Q: A tyrosine sits amid a helical face of bacterial shikimate kinase, and a nanobody is modelled against that face. How should I read the trials on this pair?

Target: MANLIVVCGPQAVGKMTVAESLRDKLKYNMMMNHDSIEVSDKIFGFNTPAQREFNSIFRINAFELAVKYNVDLIFTYVAALEMKEEIDYLKSLEVQFTTSGGNFYFIELSADLDTRLKRNLTPHRMKRKASKKDTKWSEENLLKDMQCHKLNTEDGEILFKNHLKIDNTNLYPDEVADIVIEKYKLTANQKEEKEYRYGVW

Starting nanobody: QLQLVESGGGLVQPGGSLRLSCEASGSGARLAMVAWYRQAPGKQRELVAWITLMGRTIYADSVKGRFTISRDNAKNTVYLQMNSLRPEDTAIYYCAAISLNLPFPAFHWGKGTPVTVSS

A model of the two together, with the target as the first chain:
Amino acid sequence: MANLIVVCGPQAVGKMTVAESLRDKLKYNMMMNHDSIEVSDKIFGFNTPAQREFNSIFRINAFELAVKYNVDLIFTYVAALEMKEEIDYLKSLEVQFTTSGGNFYFIELSADLDTRLKRNLTPHRMKRKASKKDTKWSEENLLKDMQCHKLNTEDGEILFKNHLKIDNTNLYPDEVADIVIEKYKLTANQKEEKEYRYGVW
Amino acid sequence: QLQLVESGGGLVQPGGSLRLSCEASGSGARLAMVAWYRQAPGKQRELVAWITLMGRTIYADSVKGRFTISRDNAKNTVYLQMNSLRPEDTAIYYCAAISLNLPFPAFHWGKGTPVTVSS
Repeated sequence: MANLIVVCGPQAVGKMTVAESLRDKLKYNMMMNHDSIEVSDKIFGFNTPAQREFNSIFRINAFELAVKYNVDLIFTYVAALEMKEEIDYLKSLEVQFTTSGGNFYFIELSADLDTRLKRNLTPHRMKRKASKKDTKWSEENLLKDMQCHKLNTEDGEILFKNHLKIDNTNLYPDEVADIVIEKYKLTANQKEEKEYRYGVW
Repeated sequence: QLQLVESGGGLVQPGGSLRLSCEASGSGARLAMVAWYRQAPGKQRELVAWITLMGRTIYADSVKGRFTISRDNAKNTVYLQMNSLRPEDTAIYYCAAISLNLPFPAFHWGKGTPVTVSS
């Protein structure tokens, strides 16, 4: 069985740092929605039909293989929560993991705008996402997404069986990760050391 | 835009068979994951069957052994063969899919096709 933890929320809310803390504490594997975009941009060019198809195949197959090979996975995502099609996609992930005997956890992060604007400029975020290095463009994109999309659920709105909402304005990433782990009583994996036999030709 | 159109529903006697079809057309018609859901009157929409991008099939326990999902990628069509039908299979059946060639993964629904199983 395989667990999926989705860390969702608006840009610069701390999705990556919380996900990295969860990965390190739980010894889970991690995928960002942006991972396939960087690879496919180099191969097919930005926003081409081939790139879009590659990204879809990449993510869909990653989740299917995680279920098949019992790989516990953390996924970061910015969702347009007003769009029923995106909610239905996330619900399809819940079904895929739970019907295979695993679990699905939806961790929704929020923080005030001032905190998100400051986090948008941190070196860690700029290092991890090259497209964020133009600080003015990055800030305009963050503000535009807020205007165009519902990026957090409303008070009392719950979309998934295991849906945890955390305002992390005044929390460190490790504190957020600890809240998640305690809430769901998650246990860390044991990592096997693999013996690699080089040169068996 | 992606359009999903179901067909093949109708009235059938208990123990009978039906074959539902779902044809995809329009922008984004290349499909990665396709499912059939159903909604009986007064009930929540529930999963019936999925076929994944790798060709794996997943069935609800209530239909396992009686229903078969399949796809024809050349026609962008997905089928649900329903055998040994029971009155509790009465519902509106919906095709659902994830498109391969849209900018973001999005789950799309068809309009539904009614199936009635009764004497």

A: Every structure and binding effect here is predicted by computation, and none is measured in a laboratory. Numbering runs sequentially along each chain, not by an antibody scheme. That tyrosine is target Y89, which meets I98 and P105 in the binder's CDR3 loop. Each trial alters the running best and is compared with it.

Q: What does L100->N do?

A: Binder L100, in CDR3, lies against target E53 and I57. With asparagine, predicted binding is weaker. No reliable pose emerges, so it is only an inference that a small polar amide suits this patch less than leucine does.

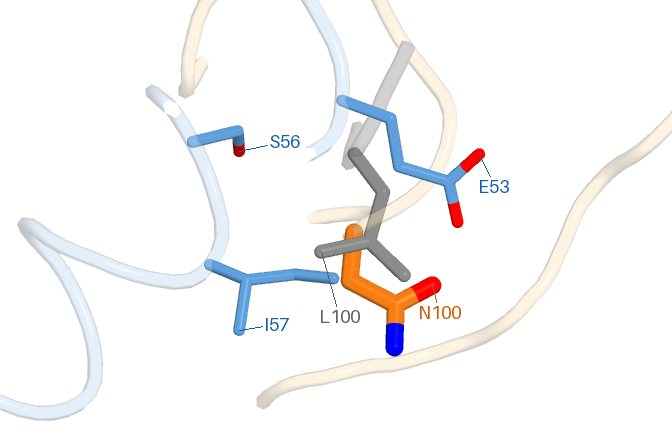
L100->N beside target E53, S56 and I57, with the old side chain gray, the new one orange and target residues blue. Only one of the repeated predictions is pictured each time, with dashes for its possible hydrogen bonds; a bond that most other predictions lack is treated as absent in the text.

Q: And L53->R/S99->D?

A: Binder L53, in CDR2, rests on target I57 and I60, while S99 in CDR3 grazes target S56. Computed binding is about the same, so the start remains the running best. R53 keeps target I60, loses I57 and hydrogen-bonds to N61 and E64, while D99 stays peripheral. Polar gains may offset lost packing.

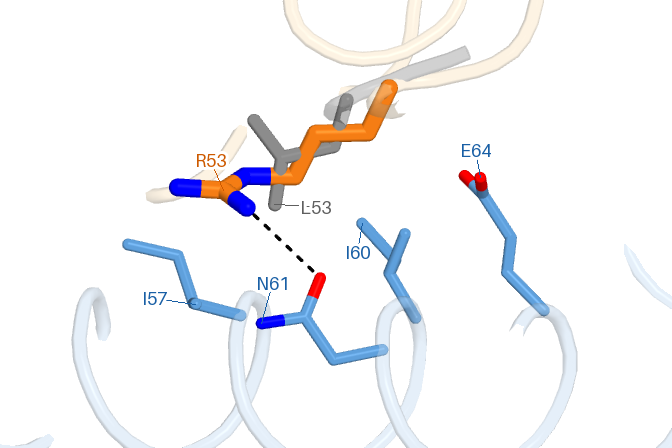
L53->R with target I57, I60, N61 and E64.

Q: How does P105->V fare?

A: The binder's proline sits against target R59 and Y89. The variant is less likely to bind, by the model. Its placement is uncertain, but the proline ring may hold the loop in a shape that valine cannot.

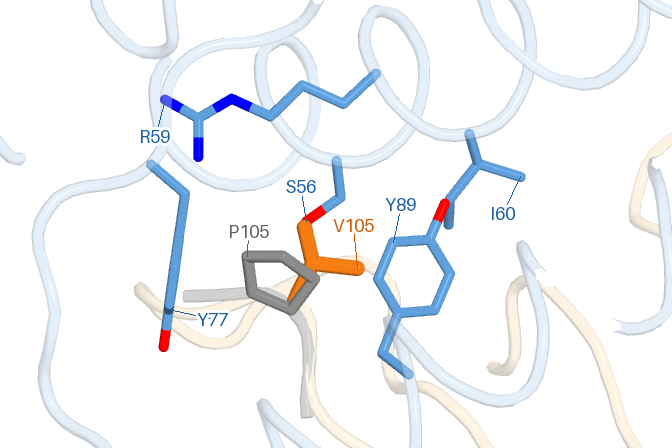
P105->V among target R59, Y77 and Y89.

Q: What about its neighbour, F104->R?

A: Binder F104 only brushes target E86. Predicted binding is stronger, and this becomes the running best. R104 forms a salt bridge with target E86 and a hydrogen bond to the backbone of V78. Binder P105 also gains target Y77, and binder F107 gains target Y89. A long, positive side chain seems to use polar partners that phenylalanine cannot.

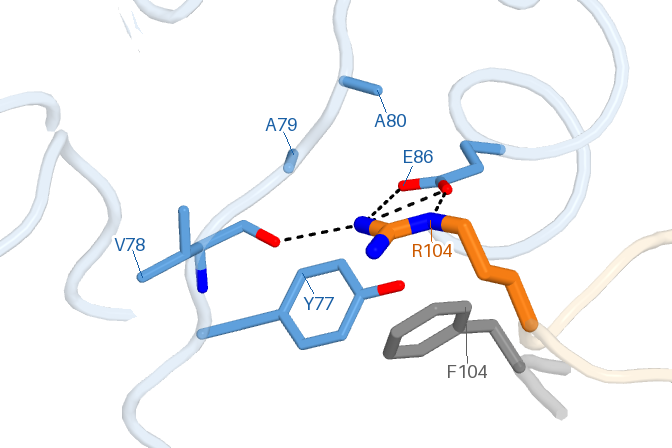
F104->R near target Y77, V78 and E86.

Q: What happens with L100->P?

A: In the running best, binder L100 touches target E53 and I57, and its backbone hydrogen-bonds to S56. Computed binding goes down. Proline merely skims target R52, E53 and S56. Its constrained ring and missing amide hydrogen probably explain the loss of both the packing and the bond.

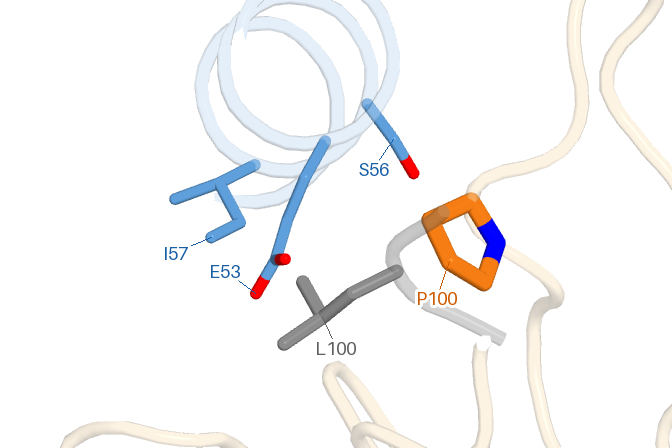
L100->P beside target E53, S56 and I57.

Q: And P105->R?

A: Binder P105 now nestles among target R59, Y77 and Y89. With arginine, predicted binding is much weaker. There is no dependable pose to inspect, though a long cation would plausibly crowd the tyrosines and repel target R59.

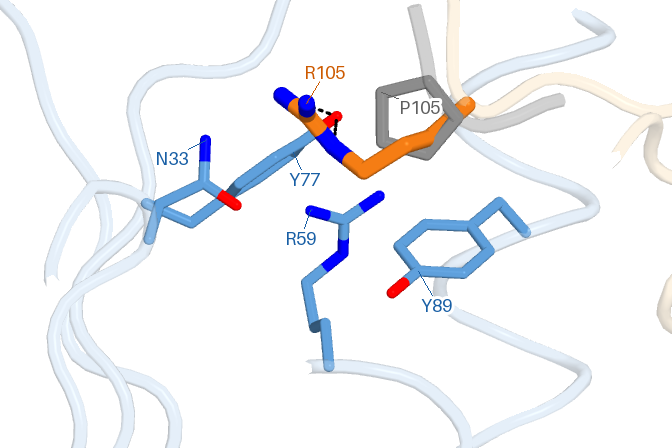
P105->R with target N33, R59, Y77 and Y89.

Q: What does R104->T do?

A: Binder R104 engages target E86 and the V78 backbone. Computed binding drops sharply. Threonine makes no lasting contact, and the tyrosine contacts that binder P105 and F107 gained alongside arginine disappear. It is presumably too short, as well as uncharged.

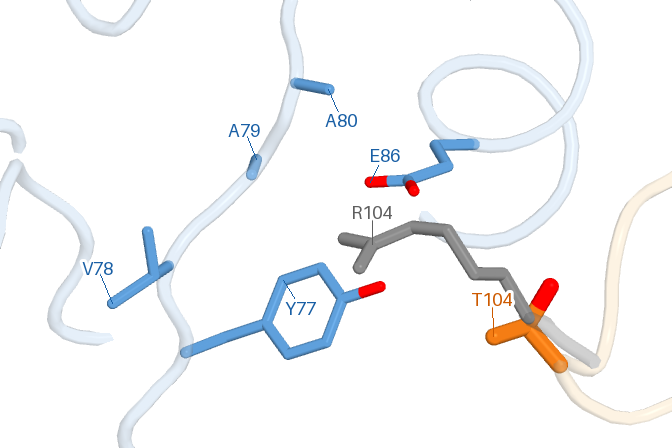
R104->T near target Y77, V78 and E86.

Q: How about I98->W?

A: Binder I98 leans on target Y89. By the model, this variant is far less likely to bind. It settles into no trustworthy pose, and the likeliest reading is that the bulky indole does not fit.

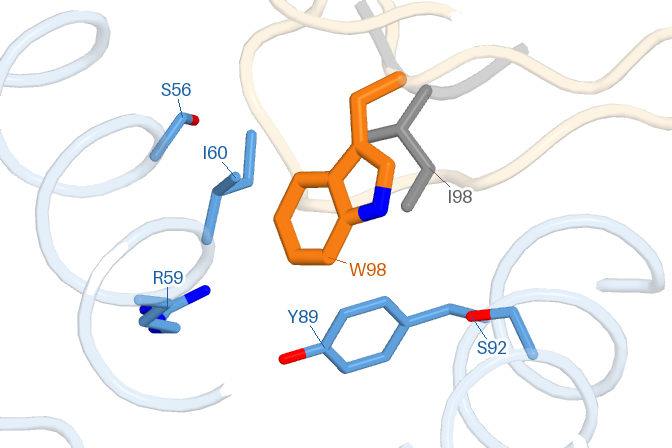
I98->W among target R59, I60, Y89 and S92.

Q: What comes of L100->V/N101->L?

A: Binder L100 has its contacts with target E53, S56 and I57, and the backbone of binder N101 bonds to target R52. Predicted binding is far weaker. V100 still touches target E53 and I57, and L101 meets E53, but both backbone hydrogen bonds vanish, as does the contact of binder P105 with target R59. The loop may sit less well, though neither substitution can be blamed alone.

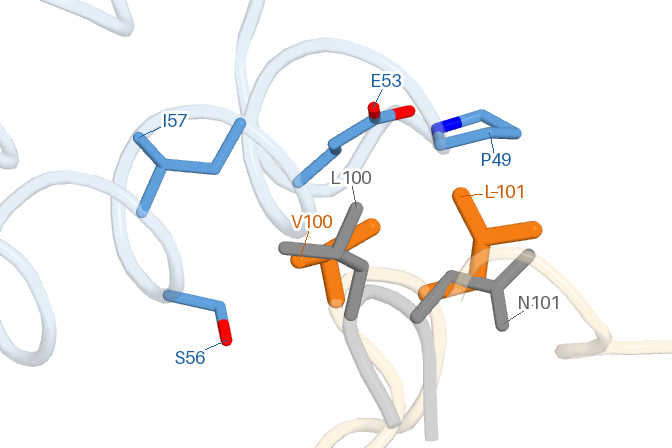
L100->V/N101->L with target P49, E53, S56 and I57.

Q: And I58->Y/F107->M?

A: Binder I58, in CDR2, hardly reaches target T99 and S100. Binder F107, in CDR3, covers target D88, Y89 and S92 and pairs backbone to backbone with E85. Computed binding goes up, and both substitutions join R104 in the running best. Y58 rests on target T99, while M107 keeps the old contacts except Y89. Among other shifts, binder W50 gains a hydrogen bond to target T99. A better fit at either position could contribute, and this trial cannot separate them.

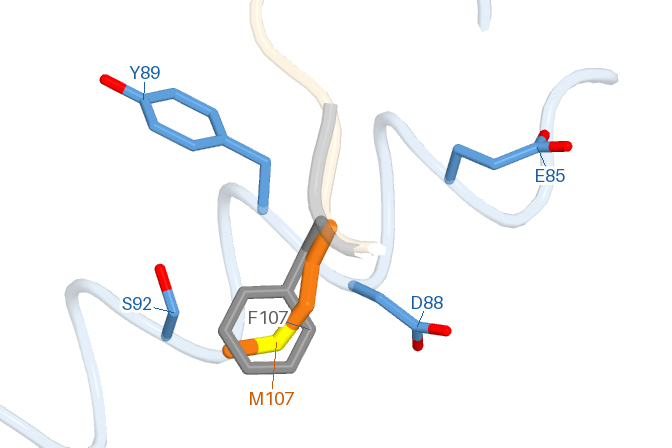
F107->M against target E85, D88, Y89 and S92.

Q: What does R104->S do there?

A: Binder R104 still reaches target E86 and V78. Serine leaves the design much less likely to bind, by the model. It finds no stable partner, and the binder's backbone bonds to target S56 and E85 go too. As with threonine, this suggests that arginine anchors the surrounding loop.

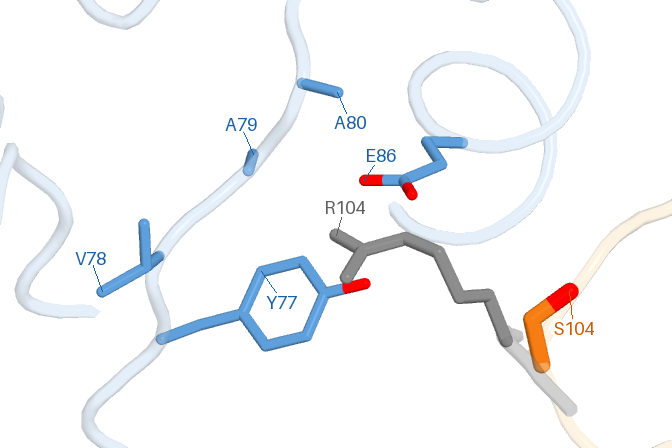
R104->S near target Y77, V78 and E86.

Q: What about M107->F?

A: Binder M107 lies on target D88 and S92, with its backbone bonded to E85. Restoring phenylalanine makes predicted binding much weaker. F107 makes the same contacts, so they do not explain the result. The trial does isolate methionine as the preferred residue when binder Y58 is present, perhaps because it is more flexible.

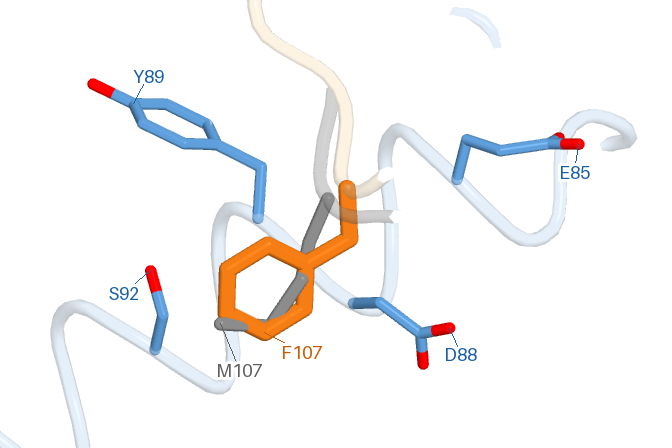
M107->F against target E85, D88, Y89 and S92.

Q: How does I98->L/M107->H fare?

A: Binder I98 meets target Y89, and binder M107 spans target E85, D88 and S92. Computed binding falls steeply. The pose shifts: L98 keeps target Y89, while H107 hydrogen-bonds to D88 but loses S92 and the backbone bond to E85. Binder W50 and Y58 both let go of target T99. The shift may be the cost, and either substitution could cause it.

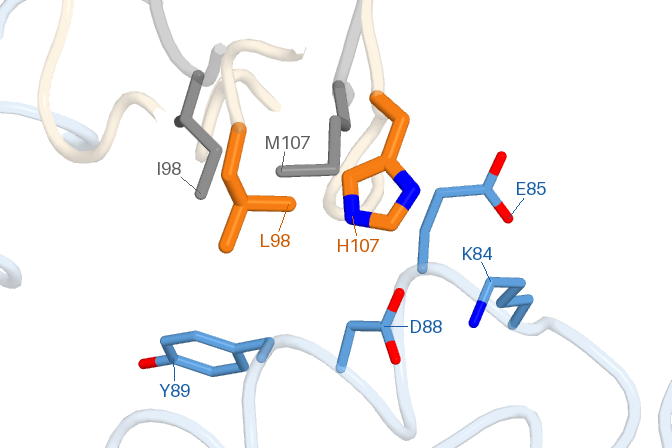
I98->L/M107->H with target K84, E85, D88 and Y89, the old binder laid onto the new pose.

Q: And Y58->A?

A: Binder Y58 rests against target T99. The alanine variant is far less likely to bind, by the model. It scarcely reaches T99, binder W50 loses its hydrogen bond there, and binder R45 comes near the like-charged target K84. The tyrosine's bulk probably steadies this edge of the interface.

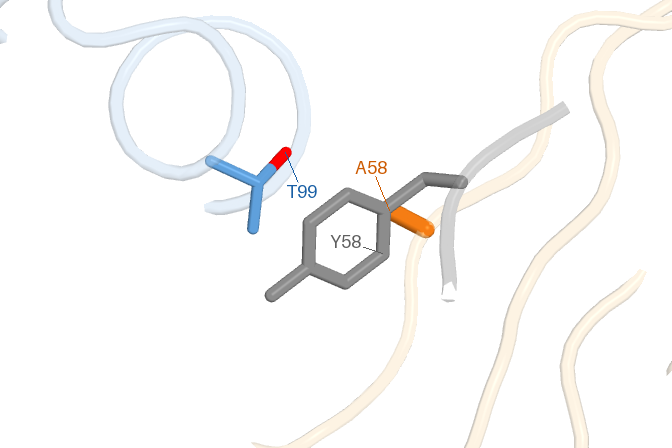
Y58->A beside target T99.

Q: What happens with M54->L/M107->F?

A: Binder M54, in CDR2, lies across target N61, E64 and L65, and binder M107 across target E85, D88 and S92. Predicted binding is far weaker. L54 loses target N61 but keeps L65 and E64, bonding to the latter through its backbone. F107 lacks the backbone bond to target E85. Since M107->F alone is very costly, this says little about leucine.

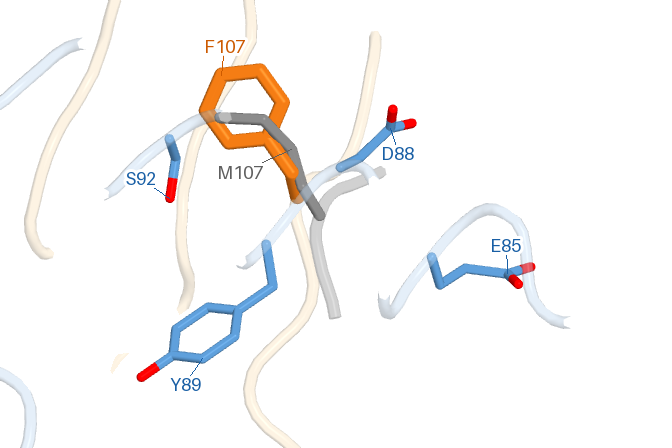
M107->F in the paired variant, with target E85, D88, Y89 and S92.

Q: What does M33->F do?

A: Binder M33, in CDR1, makes only glancing contact with target Q96. Computed binding rises, and F33 is carried into the running best. Its ring lies against target S92 and Q96, probably covering helix surface that methionine leaves open.

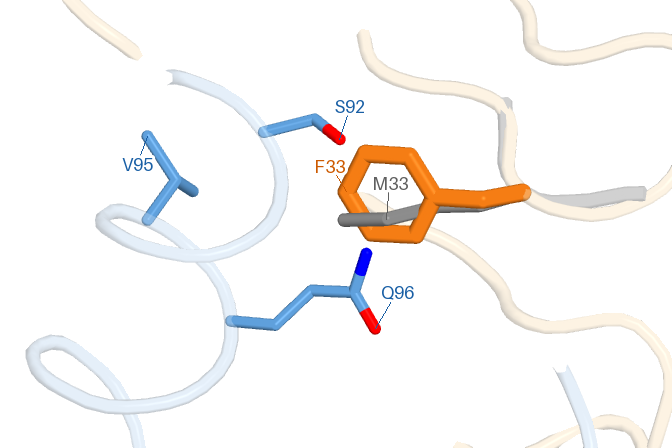
M33->F near target S92, V95 and Q96.

Q: And F33->E?

A: This replaces the binder's ring on target S92 and Q96, and predicted binding is weaker. E33 touches target I60 instead and sits close to E64, while binder W50 and Y58 lose target T99. Repulsion between the glutamates probably adds to the lost packing.

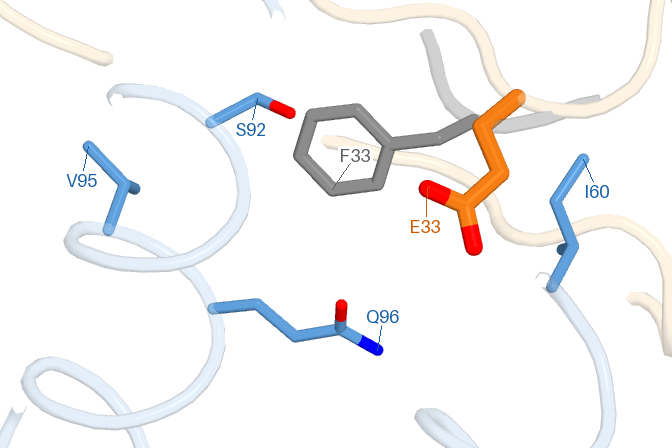
F33->E with target I60, S92, V95 and Q96.

Q: How about W50->Q/P103->Y?

A: Binder W50, in CDR2, hydrogen-bonds to target T99, and P103 in CDR3 just grazes target R52. By the model, the pair makes binding much less likely. Q50 touches target V95, while Y103 reaches target I37 and F46 and bonds through its backbone to N33. The binder loses its hydrogen bonds to target T99 and S56. The new contacts may come at the expense of the established fit, but the two substitutions' effects cannot be separated.

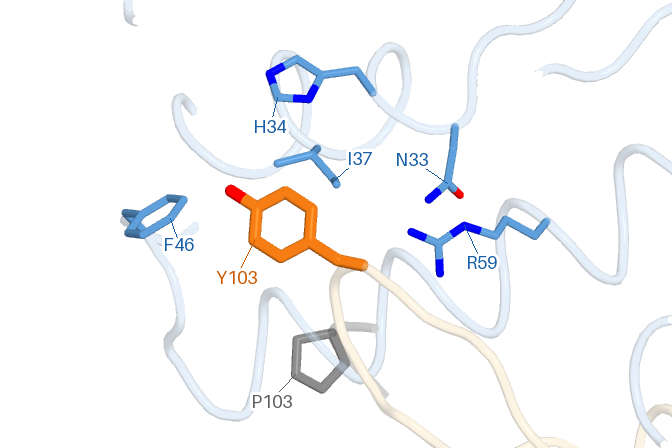
P103->Y with target N33, I37 and F46, the old binder laid onto the new pose.

Q: Which design is best overall?

A: It is the one carrying M33->F/I58->Y/F104->R/F107->M. Its predicted binding is far stronger than the start's, and its interface is modelled with confidence.

Final nanobody: QLQLVESGGGLVQPGGSLRLSCEASGSGARLAFVAWYRQAPGKQRELVAWITLMGRTYYADSVKGRFTISRDNAKNTVYLQMNSLRPEDTAIYYCAAISLNLPRPAMHWGKGTPVTVSS

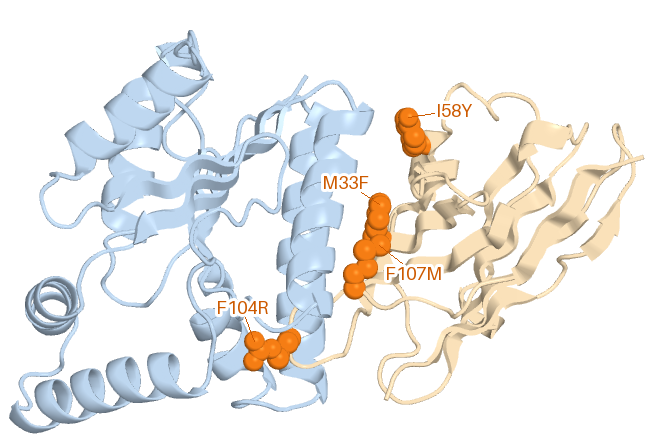
The final complex, with the target pale blue, the binder pale orange and the side chains that differ from the start as orange spheres.

Q: So what does this target want from a binder?

A: The predictions favor a closely fitted CDR3: arginine at 104 for target E86, proline at 105 among target R59, Y77 and Y89, and modestly sized isoleucine at 98 against Y89. They also favor leucine at 100 and flexible methionine at 107, whose backbones bond to target S56 and E85 respectively. Outside that loop they favor aromatic rings along the helix, with binder F33 on target S92 and Q96, and binder Y58 on target T99. Binder W50 also bonds to T99, though no trial tests it alone.

On the binder, they disfavor short polar residues at 104, valine or arginine at 105, asparagine or proline at 100, tryptophan at 98, alanine at 58, a negative charge at 33, and phenylalanine at 107 alongside Y58.